# Fitting a nanobody to the helices of CHCHD7

How does a binder grip a surface where oily side chains lie among charged and polar ones? Covering the oily groups is favorable, but their neighbors need new partners if they lose their water. That is the problem posed by this largely helical site on coiled-coil-helix-coiled-coil-helix domain-containing protein 7 (CHCHD7), from Diptera.

Target sequence: MPRNPDAEKDNPCLKEQELSYKCLNKNNFNREACEVYFANYKNCKDFWHKIRSDRRSKGIAPYLPPVEEREAIKAEYMKSKPKQ

Starting nanobody: QVQLVESGGALVQPGGSLRLSCAASGRTFSTYAVRWYRQAPGKEREWVAYISLLFDSTLYEDSVKGRFTISRDDARNTVYLQMNSLKPEDTAVYYCAAGRFALSGEYDYWGQGTQVTVSS

Co-folded model of the target and the binder:
């Protein structure tokens, strides 16, 4: 079978990773100029790591959600409100 | 770390507009998700709007879609809430909050709030 060309399925943070590389290329690899994008990429990885861990603890496979479920999962987190 | 100050709340007529500001001081604000909440007297605090560099995203509560716009100015370390077509039911204290995408709400920083009153 051909290699799966859709890196997005395996890396839900592909866009955030690419933004980090784009910043480094624009700034002659000056890491200080790009710290916000590194932090953003780390935040993305932490988010999906938490989602995978929660699904594993509940026995919900696949632990990394399918691509089509990811927008709903992100939207739910974005709407998080404090309990009163 | 992050200290937040809201401003821009006022008394306005129905149909009017206001722009609220959430200015941050201290460390970088640009990697945090910022949310606006509001709380009317006797009611629970409710989420209004969200903006984040993560996922390059904005999101709005249904009752404010098309009327409110959240935006950010990283150079001024400030997030704005433009509120148009205001209604009496928008009357509330508006709070901004900043935090990471932690599901438990850890490290959320809150401002003191700014009062918005919509009445004739």

Structures and binding changes alike come from computation, not laboratory measurement. Numbering runs sequentially along each chain, without an antibody scheme, and every substitution is in the binder.

Initially, the nanobody's three binding loops, CDR1 to CDR3, meet two target stretches, Val36 to Lys50 and Lys74 to Lys79. Its framework reaches along the target's tail to Pro82. Each round starts from the best design so far and is compared with it.

## Round 1

Arginine 35 to glycine and phenylalanine 101 to methionine together lower predicted affinity. In the starting binder, Arg35 in CDR1 hydrogen-bonds to the backbone of target Tyr77 and Met78, while Phe101 in CDR3 rests against target Phe47. The variant cannot be placed reliably, and disturbing either contact could be responsible.

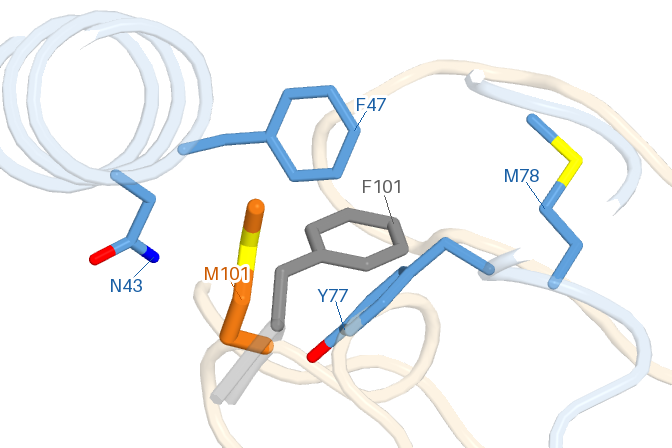
Phenylalanine 101 to methionine, overlaid on the earlier pose near target Phe47 and Tyr77, with the old side chain gray, the new orange and target residues blue. In every panel, a dashed line is a polar contact in that particular model; the text goes by what most predictions agree on, which may be fewer bonds.

## Round 2

With phenylalanine 55 to lysine and leucine 103 to valine, predicted affinity is about the same, so the starting design stays. Phe55 in CDR2 contacts target Phe47, Lys74 and Met78, whereas lysine finds no lasting partner. Binder Leu103 lies against target Lys50 and Tyr77; valine only grazes Tyr77 and Met78. The nanobody shifts, bringing its Trp47 against target Ala75 and Met78, which may offset the losses.

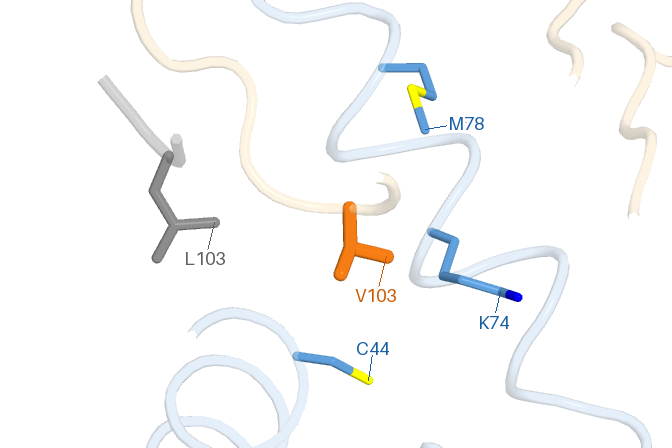
Leucine 103 to valine near target Cys44, Lys74 and Met78, with the old binder overlaid on the new pose.

## Round 3

Phenylalanine 55 to glycine, arginine 100 to glutamate and phenylalanine 101 to leucine give what is expected to be a stronger binder. All three carry forward.

Binder Leu101 keeps the contact with target Phe47 and adds backbone hydrogen bonds to Asn43 and Tyr77. Binder Gly55 gives up the ring's contacts, and Glu100 trades a backbone bond to target Tyr77 for a spot near the similarly charged Asp46. The pose shifts, drawing binder Thr31 off the target and Trp47 onto target Ala75 and Met78. The new seating may outweigh the costs, though no single substitution can be credited.

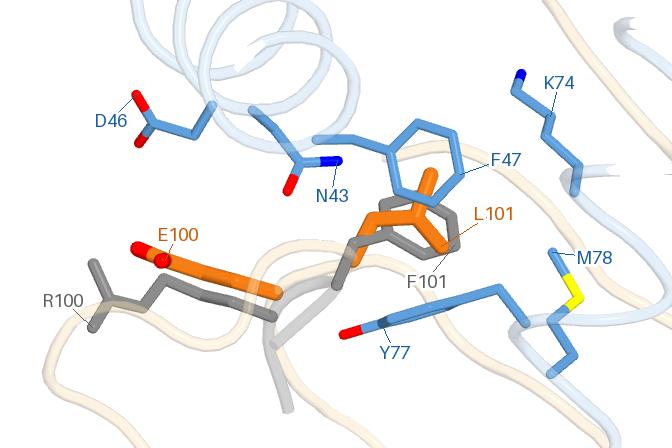
Phenylalanine 101 to leucine and arginine 100 to glutamate, near target Asn43, Asp46, Phe47 and Tyr77.

## Round 4

Combining leucine 54 to isoleucine, serine 57 to glycine and leucine 101 to phenylalanine sharply decreases predicted affinity. Beforehand, binder Leu54 sits against target Val36, Tyr37 and Asn40, Ser57 brushes target Lys15 and Lys74, and Leu101 bridges the two target stretches. The variant has no dependable placement, so a looser CDR2 and a crowded CDR3 are only possibilities.

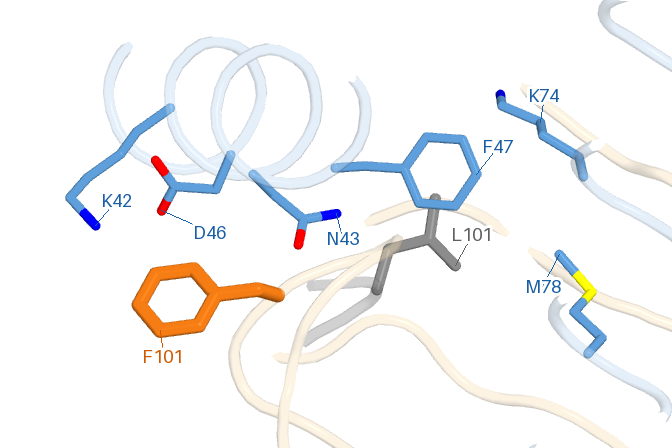
Leucine 101 to phenylalanine, overlaid on the earlier pose near target Asn43, Phe47 and Met78.

## Round 5

Leucine 53 to glutamine and alanine 102 to tryptophan make the design far less likely to bind, by the model. Binder Leu53 covers target Ala39, Asn40 and Asn43, and Ala102 tucks against target Asp46. Glutamine is costlier to bury and tryptophan needs much more room, but the modelled arrangement is too uncertain to show which matters.

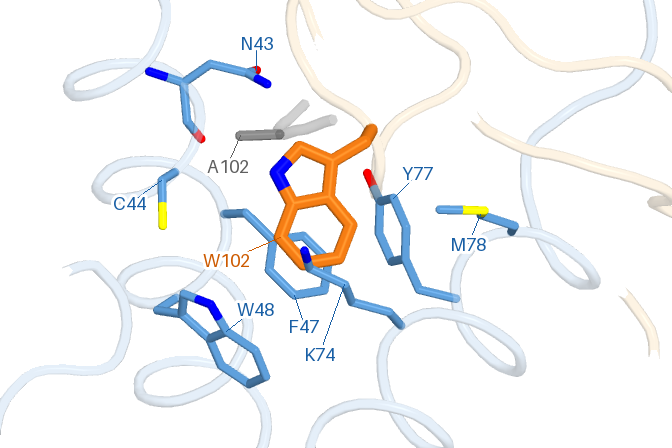
Alanine 102 to tryptophan, overlaid on the earlier pose near target Phe47, Trp48 and Tyr77.

## Round 6

After tyrosine 50 to phenylalanine and alanine 102 to arginine, predicted affinity falls steeply. Binder Tyr50, which touches target Met78, loses its hydroxyl. Arginine might seem a natural partner for target Asp46, alanine's neighbor, yet no trustworthy pose emerges to support a salt bridge. Either change could be at fault.

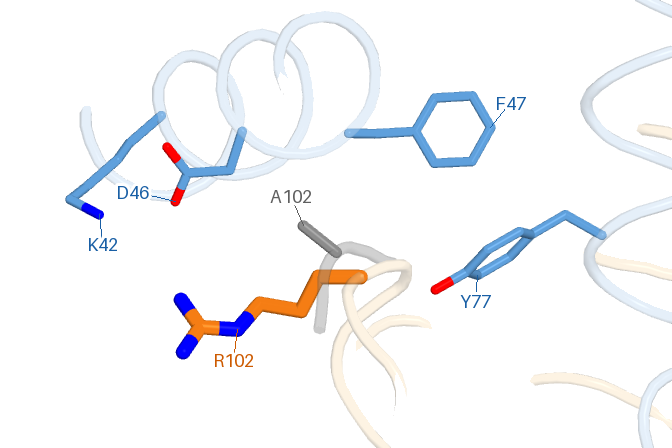
Alanine 102 to arginine, near target Lys42, Asp46 and Phe47.

## Round 7

Leucine 54 to tryptophan, aspartate 56 to tyrosine and leucine 59 to arginine are expected to make a much weaker binder. All three original CDR2 residues are well engaged: Leu54 around target Tyr37, Asp56 through hydrogen bonds to target Lys15 and Asn40, and Leu59 against target Glu71, Lys74, Ala75 and Met78. The larger replacements may not fit, although their contacts cannot be established.

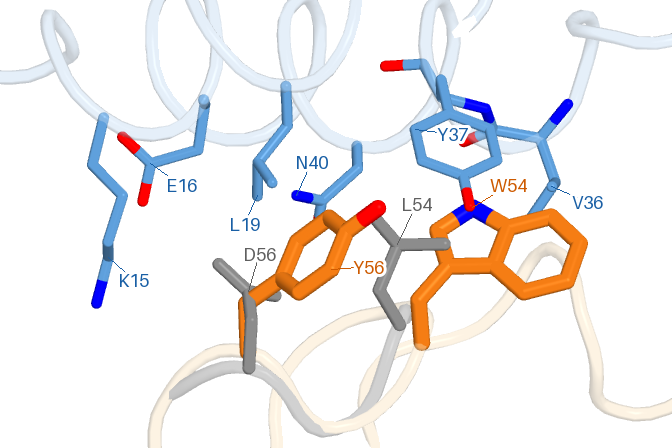
Aspartate 56 to tyrosine and leucine 54 to tryptophan, overlaid on the earlier pose near target Lys15, Tyr37 and Asn40.

## Round 8

On its own, leucine 54 to isoleucine increases predicted affinity and joins the best design so far. Both side chains meet target Val36, Tyr37 and Asn40, so the contacts do not explain the gain; isoleucine's branch nearer the backbone may simply fit better. The loss in round 4 therefore probably comes from the other substitutions or their combination.

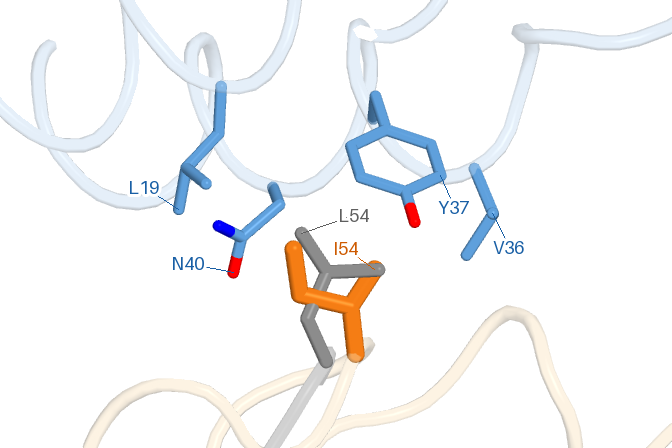
Leucine 54 to isoleucine, near target Val36, Tyr37 and Asn40.

## Round 9

Glutamate 100 to aspartate and leucine 103 to arginine make the design more likely to bind, by the model, and both are kept. Where binder Glu100 only skims target Asn43, the shorter aspartate hydrogen-bonds to it, despite lying near negative target Asp46. Binder Arg103 loses leucine's backbone bond to target Tyr77 and has no stable partner, while binder Arg35 slips off target Met78. The new hydrogen bond is a plausible cause, but is not tested alone.

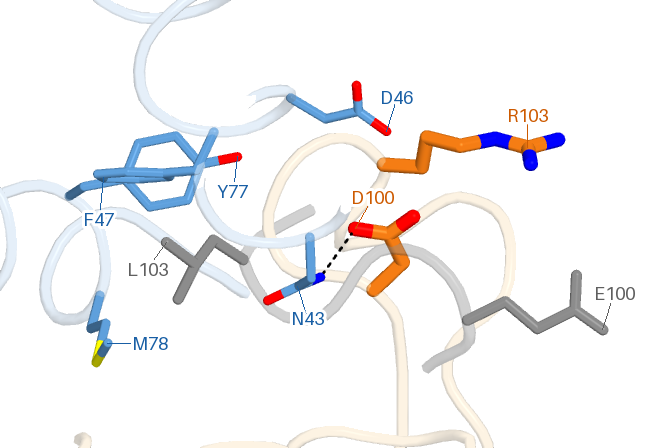
Glutamate 100 to aspartate and leucine 103 to arginine, near target Asn43, Asp46 and Tyr77.

## Round 10

Leucine 101 to phenylalanine with alanine 102 to glycine decreases predicted affinity. Phenylalanine retains leucine's contacts with target Phe47 and Met78 and its backbone bond to Tyr77. Glycine leaves target Asp46 and makes only glancing contacts, and binder Tyr50 loses target Lys74. Reduced packing or a more flexible loop could account for the decline.

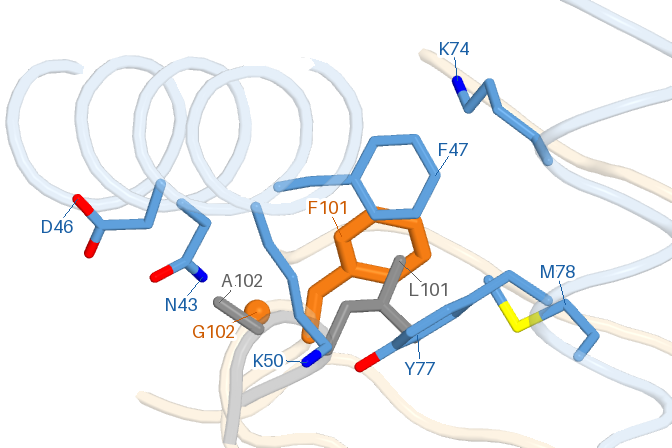
Leucine 101 to phenylalanine and alanine 102 to glycine, near target Asp46, Phe47 and Met78.

## Round 11

A single substitution, leucine 59 to tyrosine, is expected to give a far weaker binder. Tyrosine hydrogen-bonds to target Lys74 and still meets Met78, but loses Glu71 and Ala75. Binder Trp47 and Tyr50 also lose target Ala75 and Lys74, respectively. Even with a new salt bridge from binder Glu44 to target Lys81, the polar gains apparently cannot replace a close fit along this helix.

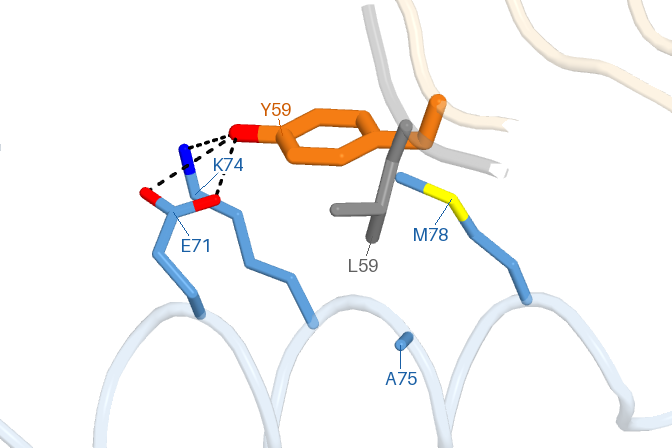
Leucine 59 to tyrosine, near target Glu71, Lys74, Ala75 and Met78.

## Round 12

Alanine 102 to valine leaves predicted affinity essentially unchanged, so alanine stays. Valine keeps the contact with target Asp46 and also reaches Phe47 and Lys50. There seems to be room for a slightly larger side chain, but touching more residues brings no clear benefit.

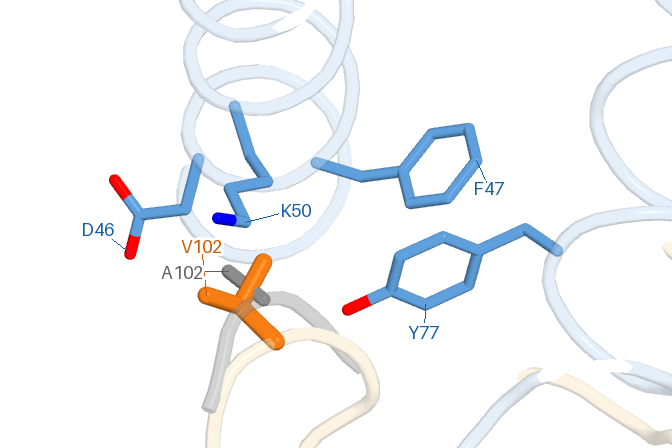
Alanine 102 to valine, near target Asp46, Phe47 and Lys50.

## Round 13

With isoleucine 54 to methionine and aspartate 56 to asparagine, predicted affinity drops greatly. Methionine keeps isoleucine's partners. Asparagine replaces a possible repulsion from target Glu16 with a hydrogen bond, but loses the backbone bond to target Lys15. Farther away, binder Trp110 leaves target Pro82. These modest changes do not readily explain so large a loss.

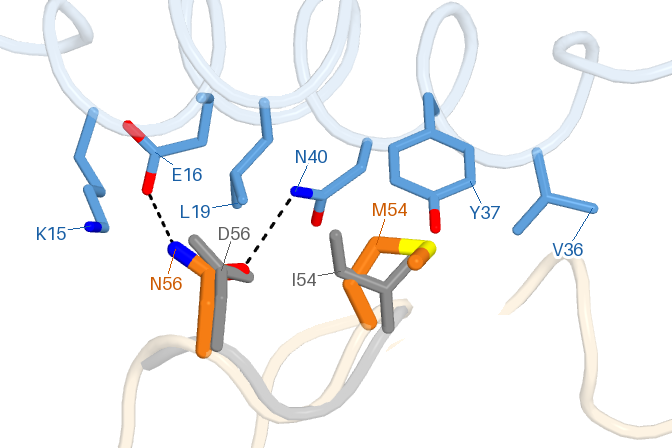
Aspartate 56 to asparagine and isoleucine 54 to methionine, near target Lys15, Glu16 and Tyr37.

## Round 14

Tyrosine 32 to phenylalanine, aspartate 100 to alanine and arginine 103 to proline leave the design less likely to bind, by the model. In a shifted pose, two previously idle binder positions engage: Phe32 meets target Val36, Tyr37 and Asn40, and Pro103 meets target Asp46, Phe47 and Lys50. However, alanine lacks aspartate's hydrogen bond to target Asn43, bonding through the backbone to Asn40 instead. Binder Tyr37, Tyr50 and Leu53 also lose contacts, so the rearrangement may cost more than it adds.

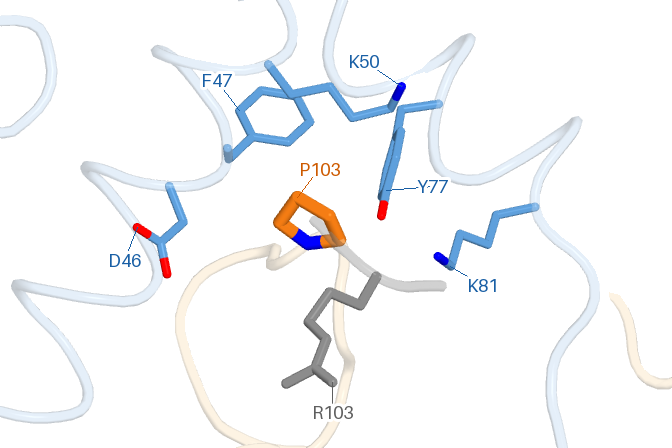
Arginine 103 to proline, near target Asp46, Phe47, Lys50 and Lys81.

## Round 15

Pairing isoleucine 54 to glutamine with aspartate 56 to threonine causes a large decrease in predicted affinity. Glutamine keeps the same neighbors but brings a polar amide to target Val36 and Tyr37. Threonine hydrogen-bonds to target Lys15 and Glu16, yet loses Leu19 and the bond to Asn40. As in round 13, removing the charge beside target Glu16 does not rescue the pair.

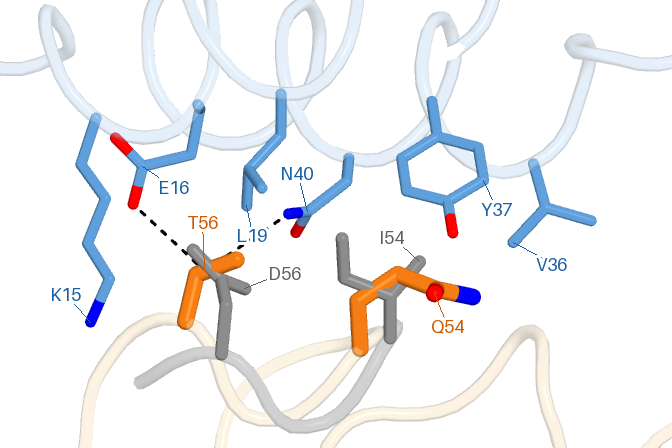
Aspartate 56 to threonine and isoleucine 54 to glutamine, near target Glu16, Leu19, Tyr37 and Asn40.

## Round 16

Tyrosine 50 to glutamine and serine 52 to tyrosine make binding much less likely, by the model. Binder Tyr50 lies against target Lys74 and Met78, while Ser52 just reaches target Asn40. Removing one ring may cost packing and adding another may crowd CDR2, but the variant's position is too uncertain to tell.

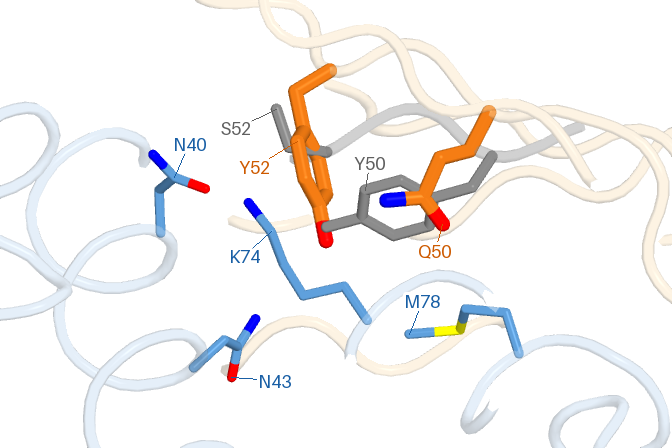
Tyrosine 50 to glutamine and serine 52 to tyrosine, near target Asn40, Lys74 and Met78.

## Round 17

Serine 57 to threonine, leucine 101 to phenylalanine and alanine 102 to glycine yield what is expected to be a much weaker binder. Threonine, like serine, hardly meets the target. Binder Phe101 lacks the backbone bond to target Tyr77, Gly102 leaves target Asp46, and binder Tyr50, Leu53 and Leu59 lose contacts. Only Thr57 distinguishes this variant from the milder loss in round 10, suggesting that its added branch unsettles the fit in this combination.

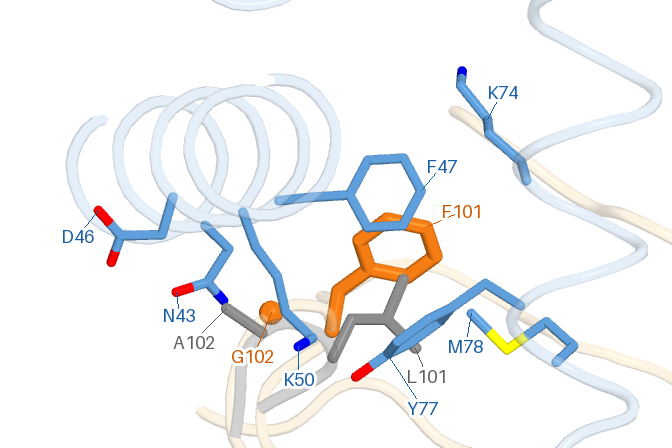
Leucine 101 to phenylalanine and alanine 102 to glycine, near target Phe47, Lys74 and Tyr77.

## What this target wants from a binder

The best design overall comes from round 9 and is predicted to bind far more strongly than the start, with moderate confidence in its modelled interface. It differs from the start at Ile54, Gly55, Asp100, Leu101 and Arg103.

Final nanobody: QVQLVESGGALVQPGGSLRLSCAASGRTFSTYAVRWYRQAPGKEREWVAYISLIGDSTLYEDSVKGRFTISRDDARNTVYLQMNSLKPEDTAVYYCAAGDLARSGEYDYWGQGTQVTVSS

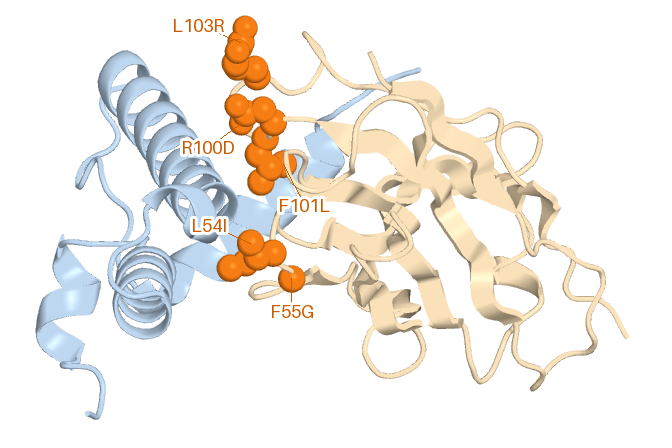
The final complex, with the target pale blue, the binder pale orange and side chains that differ from the start as orange spheres.

The predictions favor closely fitted hydrophobic side chains on both main target stretches. Binder Leu53 and Ile54 cover the surface from target Val36 to Asn43. The binder's aromatic Trp47 and Tyr50 join Leu59 around target Met78, and its Leu101 spans target Phe47 and Met78. Framework Tyr37 and Trp110 hold the target's tail at Pro82. Single substitutions give the clearest preferences: isoleucine over leucine at 54, and leucine over tyrosine at 59.

For polar contacts, the favored design uses short acidic side chains despite nearby negative charges, with binder Asp56 bonding to target Asn40 and binder Asp100 to target Asn43. Binder position 102 accepts alanine or valine.

The predictions argue against bulky residues at binder positions 52, 54 and 102, polar replacements at 53 and 54, and replacing Asp56, although those warnings rest on combined substitutions. Above all, they favor preserving the fit along the helices over gaining a hydrogen bond or salt bridge at its expense.